# An antibody Fv against ketohydroxyglutarate aldolase

The starting design is an antibody Fv that sits across a largely helical patch of ketohydroxyglutarate aldolase from Actinopolyspora, whose sequence here may represent a single domain. Nothing is measured experimentally: all structures and binding effects are computational predictions.

Target sequence: MTDEVVVTVHDEWLDHIDTVVQRLRRIGMRVDRVLELVGMITGSLASEYFDDARAVPGVVAVERGETLRIPPGENQ

Starting design: VH: QITLKESGPTLVKPTQTLTLTCTVSGFSLTDYDVHWIRQPPGKALEWLGVIFVAGGKLYNAAFMSRLTITKDNSKNQVVLTMNNMDPVDTATYYCARNLDDSGAFAYWGQGTLVTVSS VL: DIQMTQSPSSLSASVGDRVTITCKASQDIEDELAWYQQKPGKAPKLLIYDATNRHTGVPDRFSGSGYGTDFTFTISSLQPEDIATYFCQQYYPPPFTFGQGTKLEIK

Binder residues are marked HC (heavy chain) or LC (light chain) and numbered sequentially along each chain; unmarked residues belong to the target.

In CDR-H2, HC Phe52 rests against Ile27, Tyr49 and Asp52, with HC Ala54 against Asp51 and Asp52, and HC Leu58 against Tyr49. Backbone hydrogen bonds link HC Val53, HC Ala54 and HC Gly56 to Asp52, HC Lys57 to Tyr49 and, in CDR-H3, HC Asp100 to Arg23.

LC Glu32 forms a hydrogen bond with Gln22 and a salt bridge with Arg26. LC Pro94 and LC Phe96 also meet Arg26, while LC Tyr92 lies against Arg25.

## The packing surfaces of CDR-H2 and CDR-L3

The binder is first altered by HC p.Phe52Tyr + LC p.Tyr92Glu, and its predicted grip is greatly loosened. The mutant cannot be placed reliably, so its contacts are unknown. A hydroxyl may fit poorly among Ile27, Tyr49 and Asp52, or glutamate may be no substitute for a ring against Arg25. The starting design remains the current lead, the parent of each mutant until one improves on it.

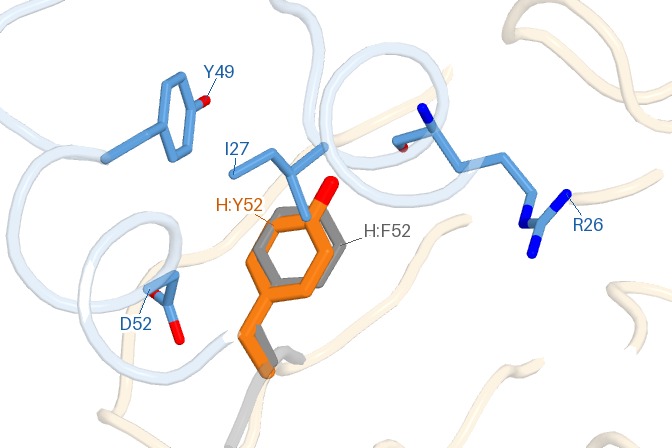
HC p.Phe52Tyr is laid onto the earlier pose near Ile27, Tyr49 and Asp52, with the old side chain gray, the new one orange and target residues blue. Here and below, any dashes link polar atoms that lie close in one sampled model; the discussion ignores those that don't recur across predictions.

Should LC p.Asp31Pro + LC p.Pro94Leu be adopted, the target is expected to be held far more weakly. In the current lead, LC Asp31 grazes Gln22 and LC Pro94 leans on Arg26; the mutant has no dependable pose. Proline restricts the backbone, so adding one and removing another may reshape both loops.

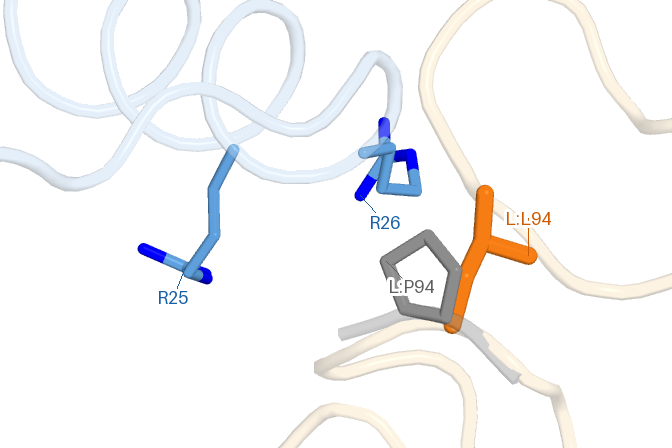
LC p.Pro94Leu is overlaid on the earlier pose beside Arg25 and Arg26.

Predicted binding after HC p.Phe52Leu + HC p.Asn98Glu is stronger. The leucine keeps the ring's contacts with Ile27, Tyr49 and Asp52, so this packing does not require an aromatic group. HC Glu98 just reaches Arg26, where the asparagine had no lasting contact, and its charge may suit this basic patch. Either could account for the gain, and both enter the current lead.

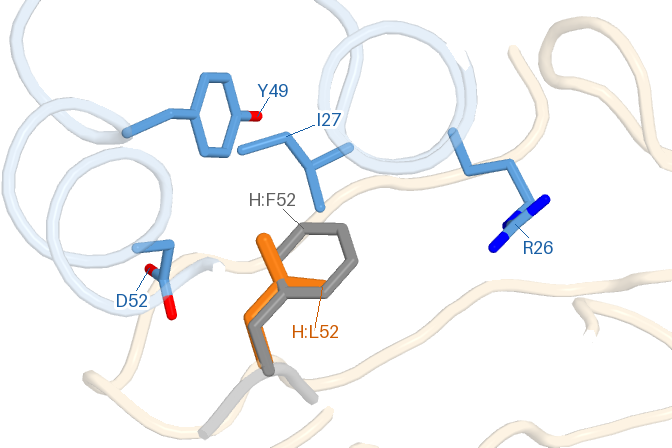
HC p.Phe52Leu is shown among Arg26, Ile27, Tyr49 and Asp52.

The HC p.Leu58Val + LC p.Tyr92His mutant is predicted to lose affinity. HC Leu58 now spans Ile27 and Tyr49, whereas the shorter valine reaches only Tyr49. The histidine stays against Arg25 and adds hydrogen bonding. Elsewhere, salt bridges join HC Asp33 to Arg26 and HC Glu98 to Arg23, and HC Val50 meets Arg26. However, HC Val53 and HC Ala54 lose their backbone bonds to Asp52, and HC Ala54 leaves Asp51. The CDR-H2 losses appear to outweigh the gains.

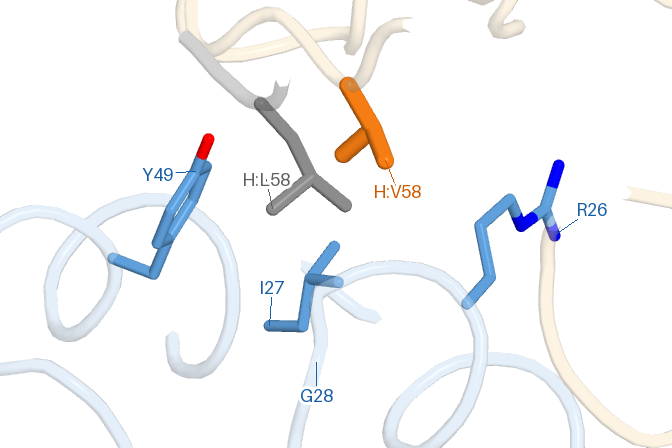
HC p.Leu58Val is shown near Ile27 and Tyr49.

## The edges of the site and the patch around Tyr49

With HC p.Ser102Phe + HC p.Gly103Lys, the binder's modelled grip becomes much looser. Both original residues are small and skim Arg26. No trustworthy pose emerges for the mutant, but added bulk and a positive charge beside arginine are plausible liabilities.

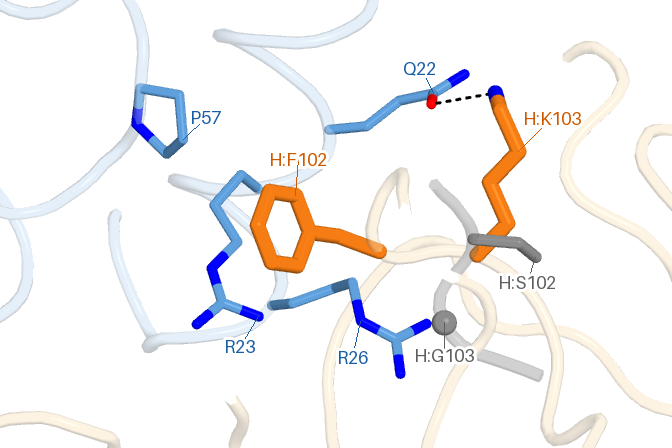
HC p.Ser102Phe + HC p.Gly103Lys is shown with Gln22, Arg23, Arg26 and Pro57.

If HC p.Gly56Met + HC p.Asp101Gln is adopted, the predicted hold is far weaker. HC Gly56 makes a backbone bond to Asp52, and HC Asp101 brushes Arg23. The mutant's placement is uncertain; methionine may distort a turn suited to glycine, while glutamine removes a negative charge near the target's arginines.

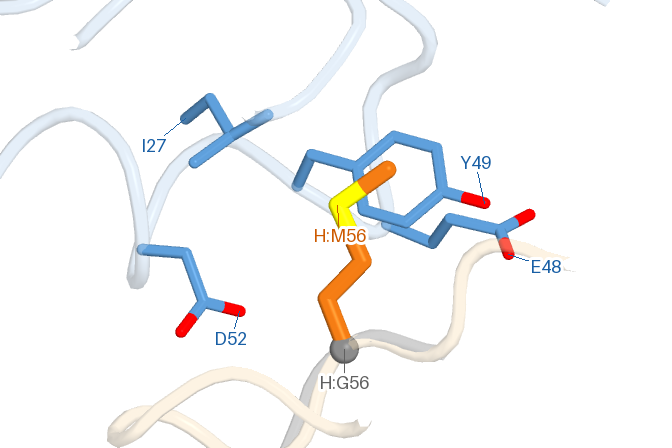
HC p.Gly56Met is superimposed on the earlier pose near Glu48, Tyr49 and Asp52.

Computed binding after HC p.Ser102Thr + LC p.Glu30Thr is weaker. HC Thr102 touches Arg26 as lightly as the serine does, while LC Thr30 gives up the glutamate's faint contacts with Gln22 and Arg25. LC Glu32 gains a salt bridge to Arg25, yet this does not rescue the mutant. Losing an acidic side chain beside the arginines may be part of the cost.

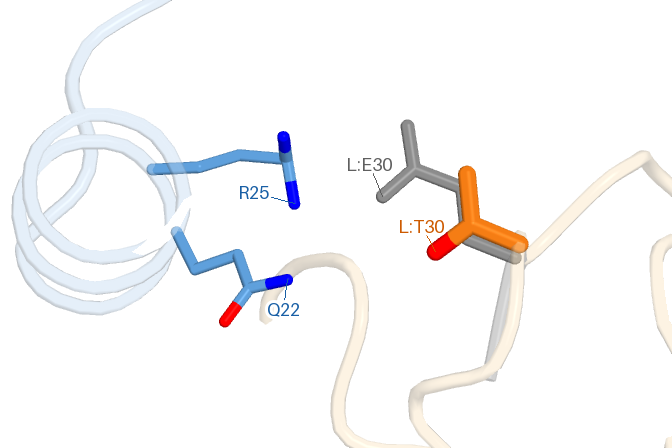
LC p.Glu30Thr appears beside Gln22 and Arg25.

The HC p.Gly55Leu + LC p.Tyr91Leu mutant is expected to lose affinity. LC Tyr91 lies against Arg26 in the current lead, and leucine scarcely reaches it. An aromatic face suits arginine's flat, charged group, which may explain the loss. HC position 55 stays at the fringe of Asp52, although replacing its glycine could also strain the loop.

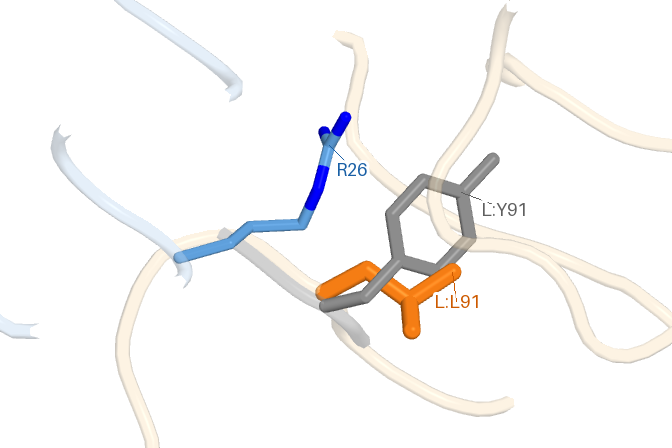
LC p.Tyr91Leu appears next to Arg26.

The binder is next altered by HC p.Leu52Phe + HC p.Leu58Ile, and its predicted grip stays about as it was. Phenylalanine meets the same residues as HC Leu52, while isoleucine keeps Tyr49 but loses Ile27. The patch seems to tolerate this pair of hydrophobic exchanges, but the current lead is retained.

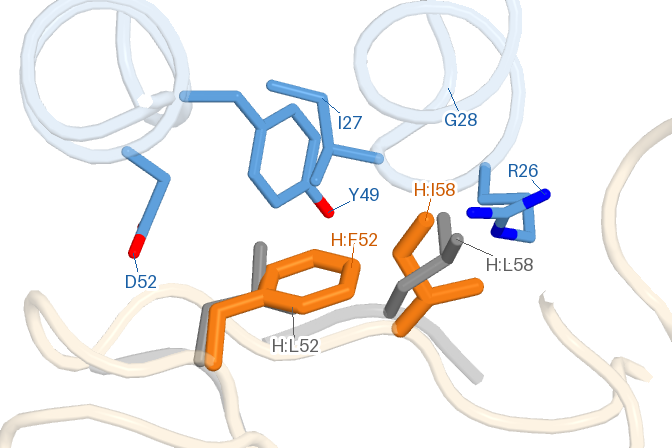
HC p.Leu52Phe + HC p.Leu58Ile is shown with Ile27, Tyr49 and Asp52.

Should HC p.Leu58Ile + HC p.Ser102Gly be adopted, the target is predicted to be held more weakly. Here isoleucine preserves contact with both Ile27 and Tyr49, and glycine grazes Arg23 as well as Arg26. These contacts do not explain the decline; greater flexibility in CDR-H3 is one possibility.

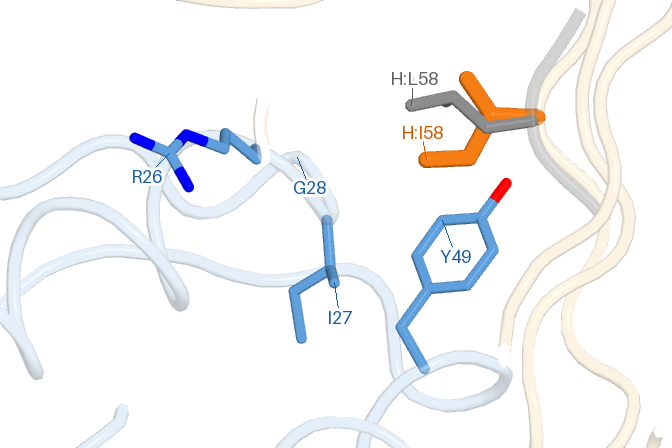
HC p.Leu58Ile is drawn with Arg26, Ile27, Gly28 and Tyr49.

## The acidic helix and the loops facing the arginines

Modelled binding after HC p.Ala54Lys + HC p.Asp100Pro is stronger. Lysine retains alanine's packing against Asp51 and Asp52 and its backbone bond to Asp52, and extends to Ala55. Its positive charge plausibly suits the aspartates, although no salt bridge is seen. HC Pro100 gives up the backbone bond to Arg23 and makes no persistent contact, but might stiffen its loop. Both mutations join the current lead.

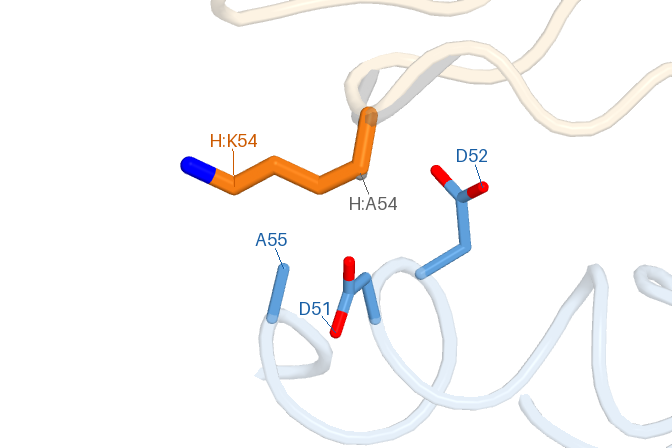
HC p.Ala54Lys is shown beside Asp51, Asp52 and Ala55.

The HC p.Leu52Phe + HC p.Glu98Asn mutant is computed to lose affinity. Either side chain at HC position 52 meets Ile27, Tyr49 and Asp52, and neither at HC position 98 now contacts the target steadily, so the contacts offer no explanation. This reversion supports the leucine and glutamate as a pair without separating their contributions.

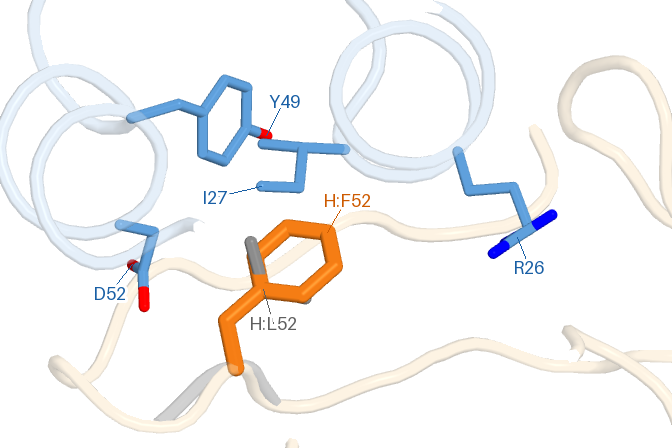
HC p.Leu52Phe appears among Arg26, Ile27, Tyr49 and Asp52.

Altering the binder by HC p.Ala106Gly + LC p.Pro93Gly tightens its predicted grip. HC position 106 has no stable target contact before or after, and LC Gly93 only brushes Arg25, against which the proline packed. Across the interface, HC Leu58 picks up Ile27, a contact that had lapsed in the parent. The glycines may let the Fv settle differently, and both are carried forward.

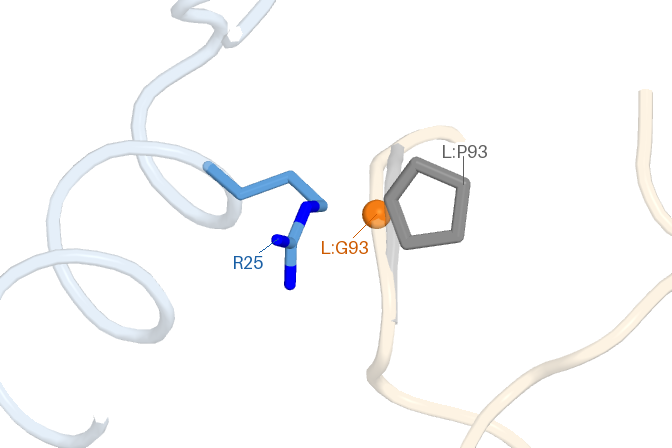
LC p.Pro93Gly is shown next to Arg25.

If HC p.Asp101Lys + HC p.Ser102Lys is adopted, the expected hold is weaker. The original residues graze Arg23 and Arg26, respectively. The lysines keep these marginal contacts, with HC Lys101 also brushing Arg26 and HC Lys102 brushing Gln22. Repulsion from the arginines is a reasonable inference, although uncharged replacements of HC Ser102 also occur in mutants that fare worse.

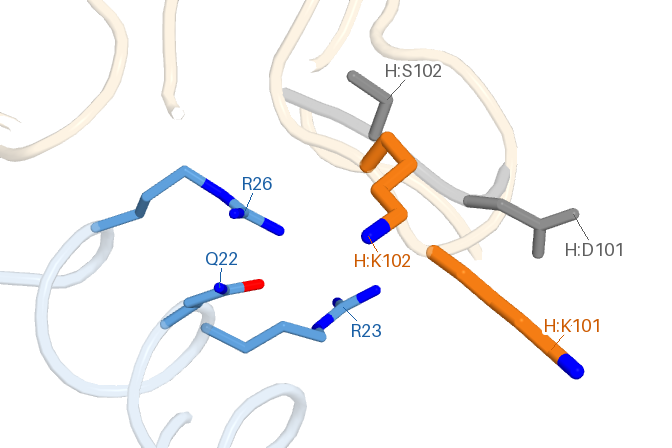
HC p.Asp101Lys + HC p.Ser102Lys is drawn with Gln22, Arg23 and Arg26.

Predicted binding after HC p.Gly55His + HC p.Gly103Ala is far weaker. Histidine, like the glycine it replaces, hardly meets Asp52. HC Ala103 turns a glancing contact with Arg26 into packing, while LC Tyr91 loses its own packing there. The added methyl may disrupt a more useful interaction, though either loop could also depend on glycine's backbone freedom.

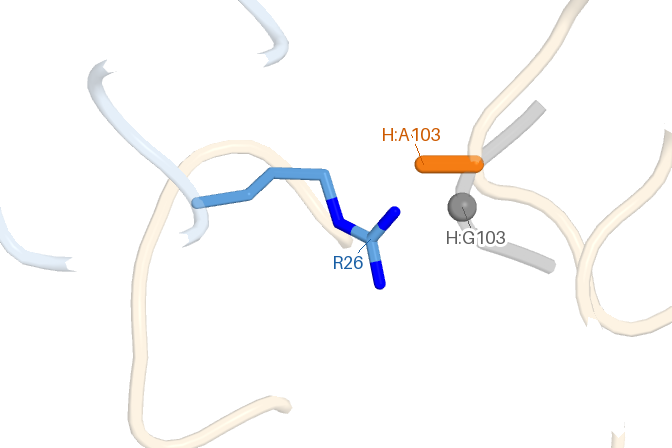
HC p.Gly103Ala appears beside Arg26.

The HC p.Leu52Phe + HC p.Leu58Ile mutant, rebuilt on the current lead, is predicted to keep roughly the same affinity. Again phenylalanine preserves the contacts with Ile27, Tyr49 and Asp52, and isoleucine retains Tyr49 without Ile27. The pair is thus tolerated in both backgrounds, but is not carried forward.

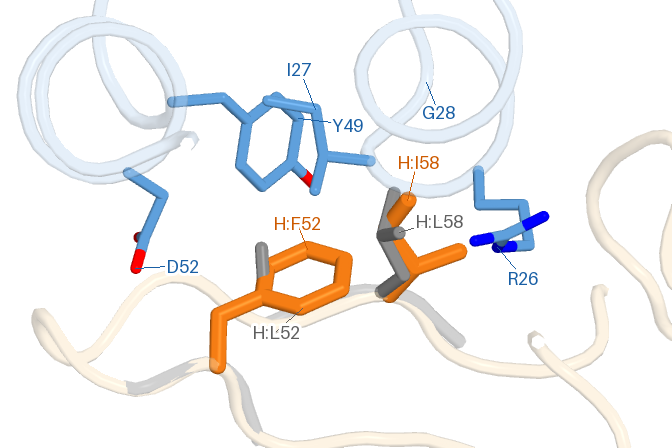
HC p.Leu52Phe + HC p.Leu58Ile is drawn near Ile27, Tyr49 and Asp52.

The binder is altered by HC p.Leu52Phe + HC p.Lys54Ala, and its computed grip is loosened. Phenylalanine keeps leucine's partners, while alanine holds Asp51 and Asp52 but no longer reaches Ala55. HC Leu58 loses Ile27, and LC Pro94 gains Gly28. The result is consistent with a useful lysine, although the accompanying mutation prevents a firm assignment.

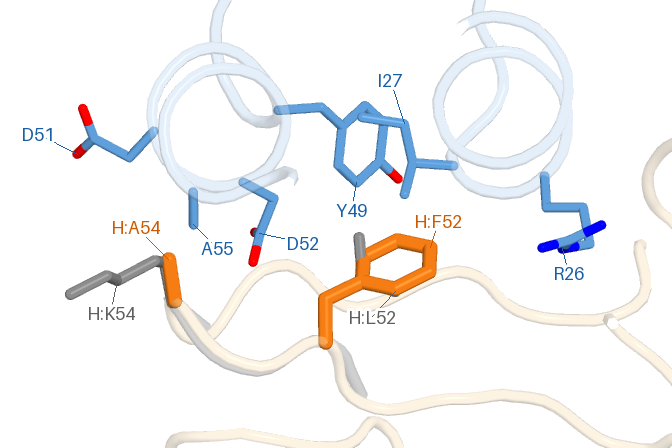
HC p.Leu52Phe + HC p.Lys54Ala is shown with Ile27, Tyr49, Asp51, Asp52 and Ala55.

## The interface as a whole

The best design carries HC p.Phe52Leu + HC p.Ala54Lys + HC p.Asn98Glu + HC p.Asp100Pro + HC p.Ala106Gly + LC p.Pro93Gly. Its predicted binding is far better than that of the starting design, and its interface is modelled with confidence.

Final design: VH: QITLKESGPTLVKPTQTLTLTCTVSGFSLTDYDVHWIRQPPGKALEWLGVILVKGGKLYNAAFMSRLTITKDNSKNQVVLTMNNMDPVDTATYYCARELPDSGAFGYWGQGTLVTVSS VL: DIQMTQSPSSLSASVGDRVTITCKASQDIEDELAWYQQKPGKAPKLLIYDATNRHTGVPDRFSGSGYGTDFTFTISSLQPEDIATYFCQQYYGPPFTFGQGTKLEIK

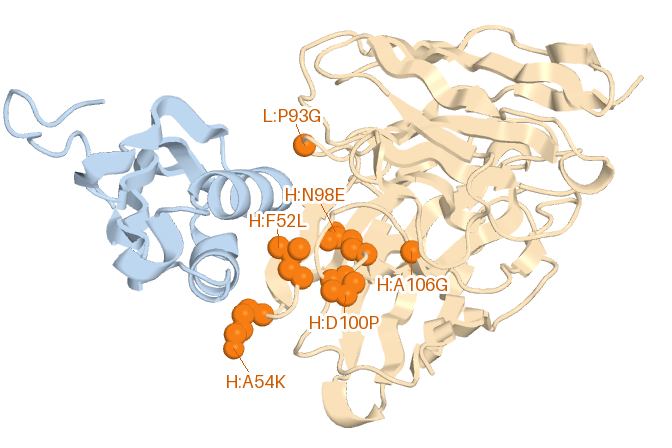
The final complex shows the target in pale blue and the binder in pale orange, with side chains that differ from the start as orange spheres.

On the heavy chain, the predictions favor hydrophobic side chains at HC positions 52 and 58 against Ile27 and Tyr49: leucine at both, or phenylalanine paired with isoleucine. They favor a CDR-H2 that keeps its backbone bonds to Asp52 and Tyr49, probably helped by a long, basic residue at HC position 54.

Around Gln22, Arg25 and Arg26, they favor acids and rings. LC Glu30 and LC Glu32 hydrogen-bond to Gln22, and the latter pairs with Arg26. LC Tyr91, LC Pro94 and LC Phe96 pack around Arg26, and LC Tyr92 covers Arg25.

The predictions disfavor added bulk or positive charge at HC positions 101 to 103, large replacements for HC Gly55 or HC Gly56, and loss of the CDR-L3 tyrosines. Because the mutations come in pairs, these preferences for single positions remain inferences. New salt bridges alone do not ensure better predicted binding, particularly when they come at the expense of CDR-H2's hold on Asp52.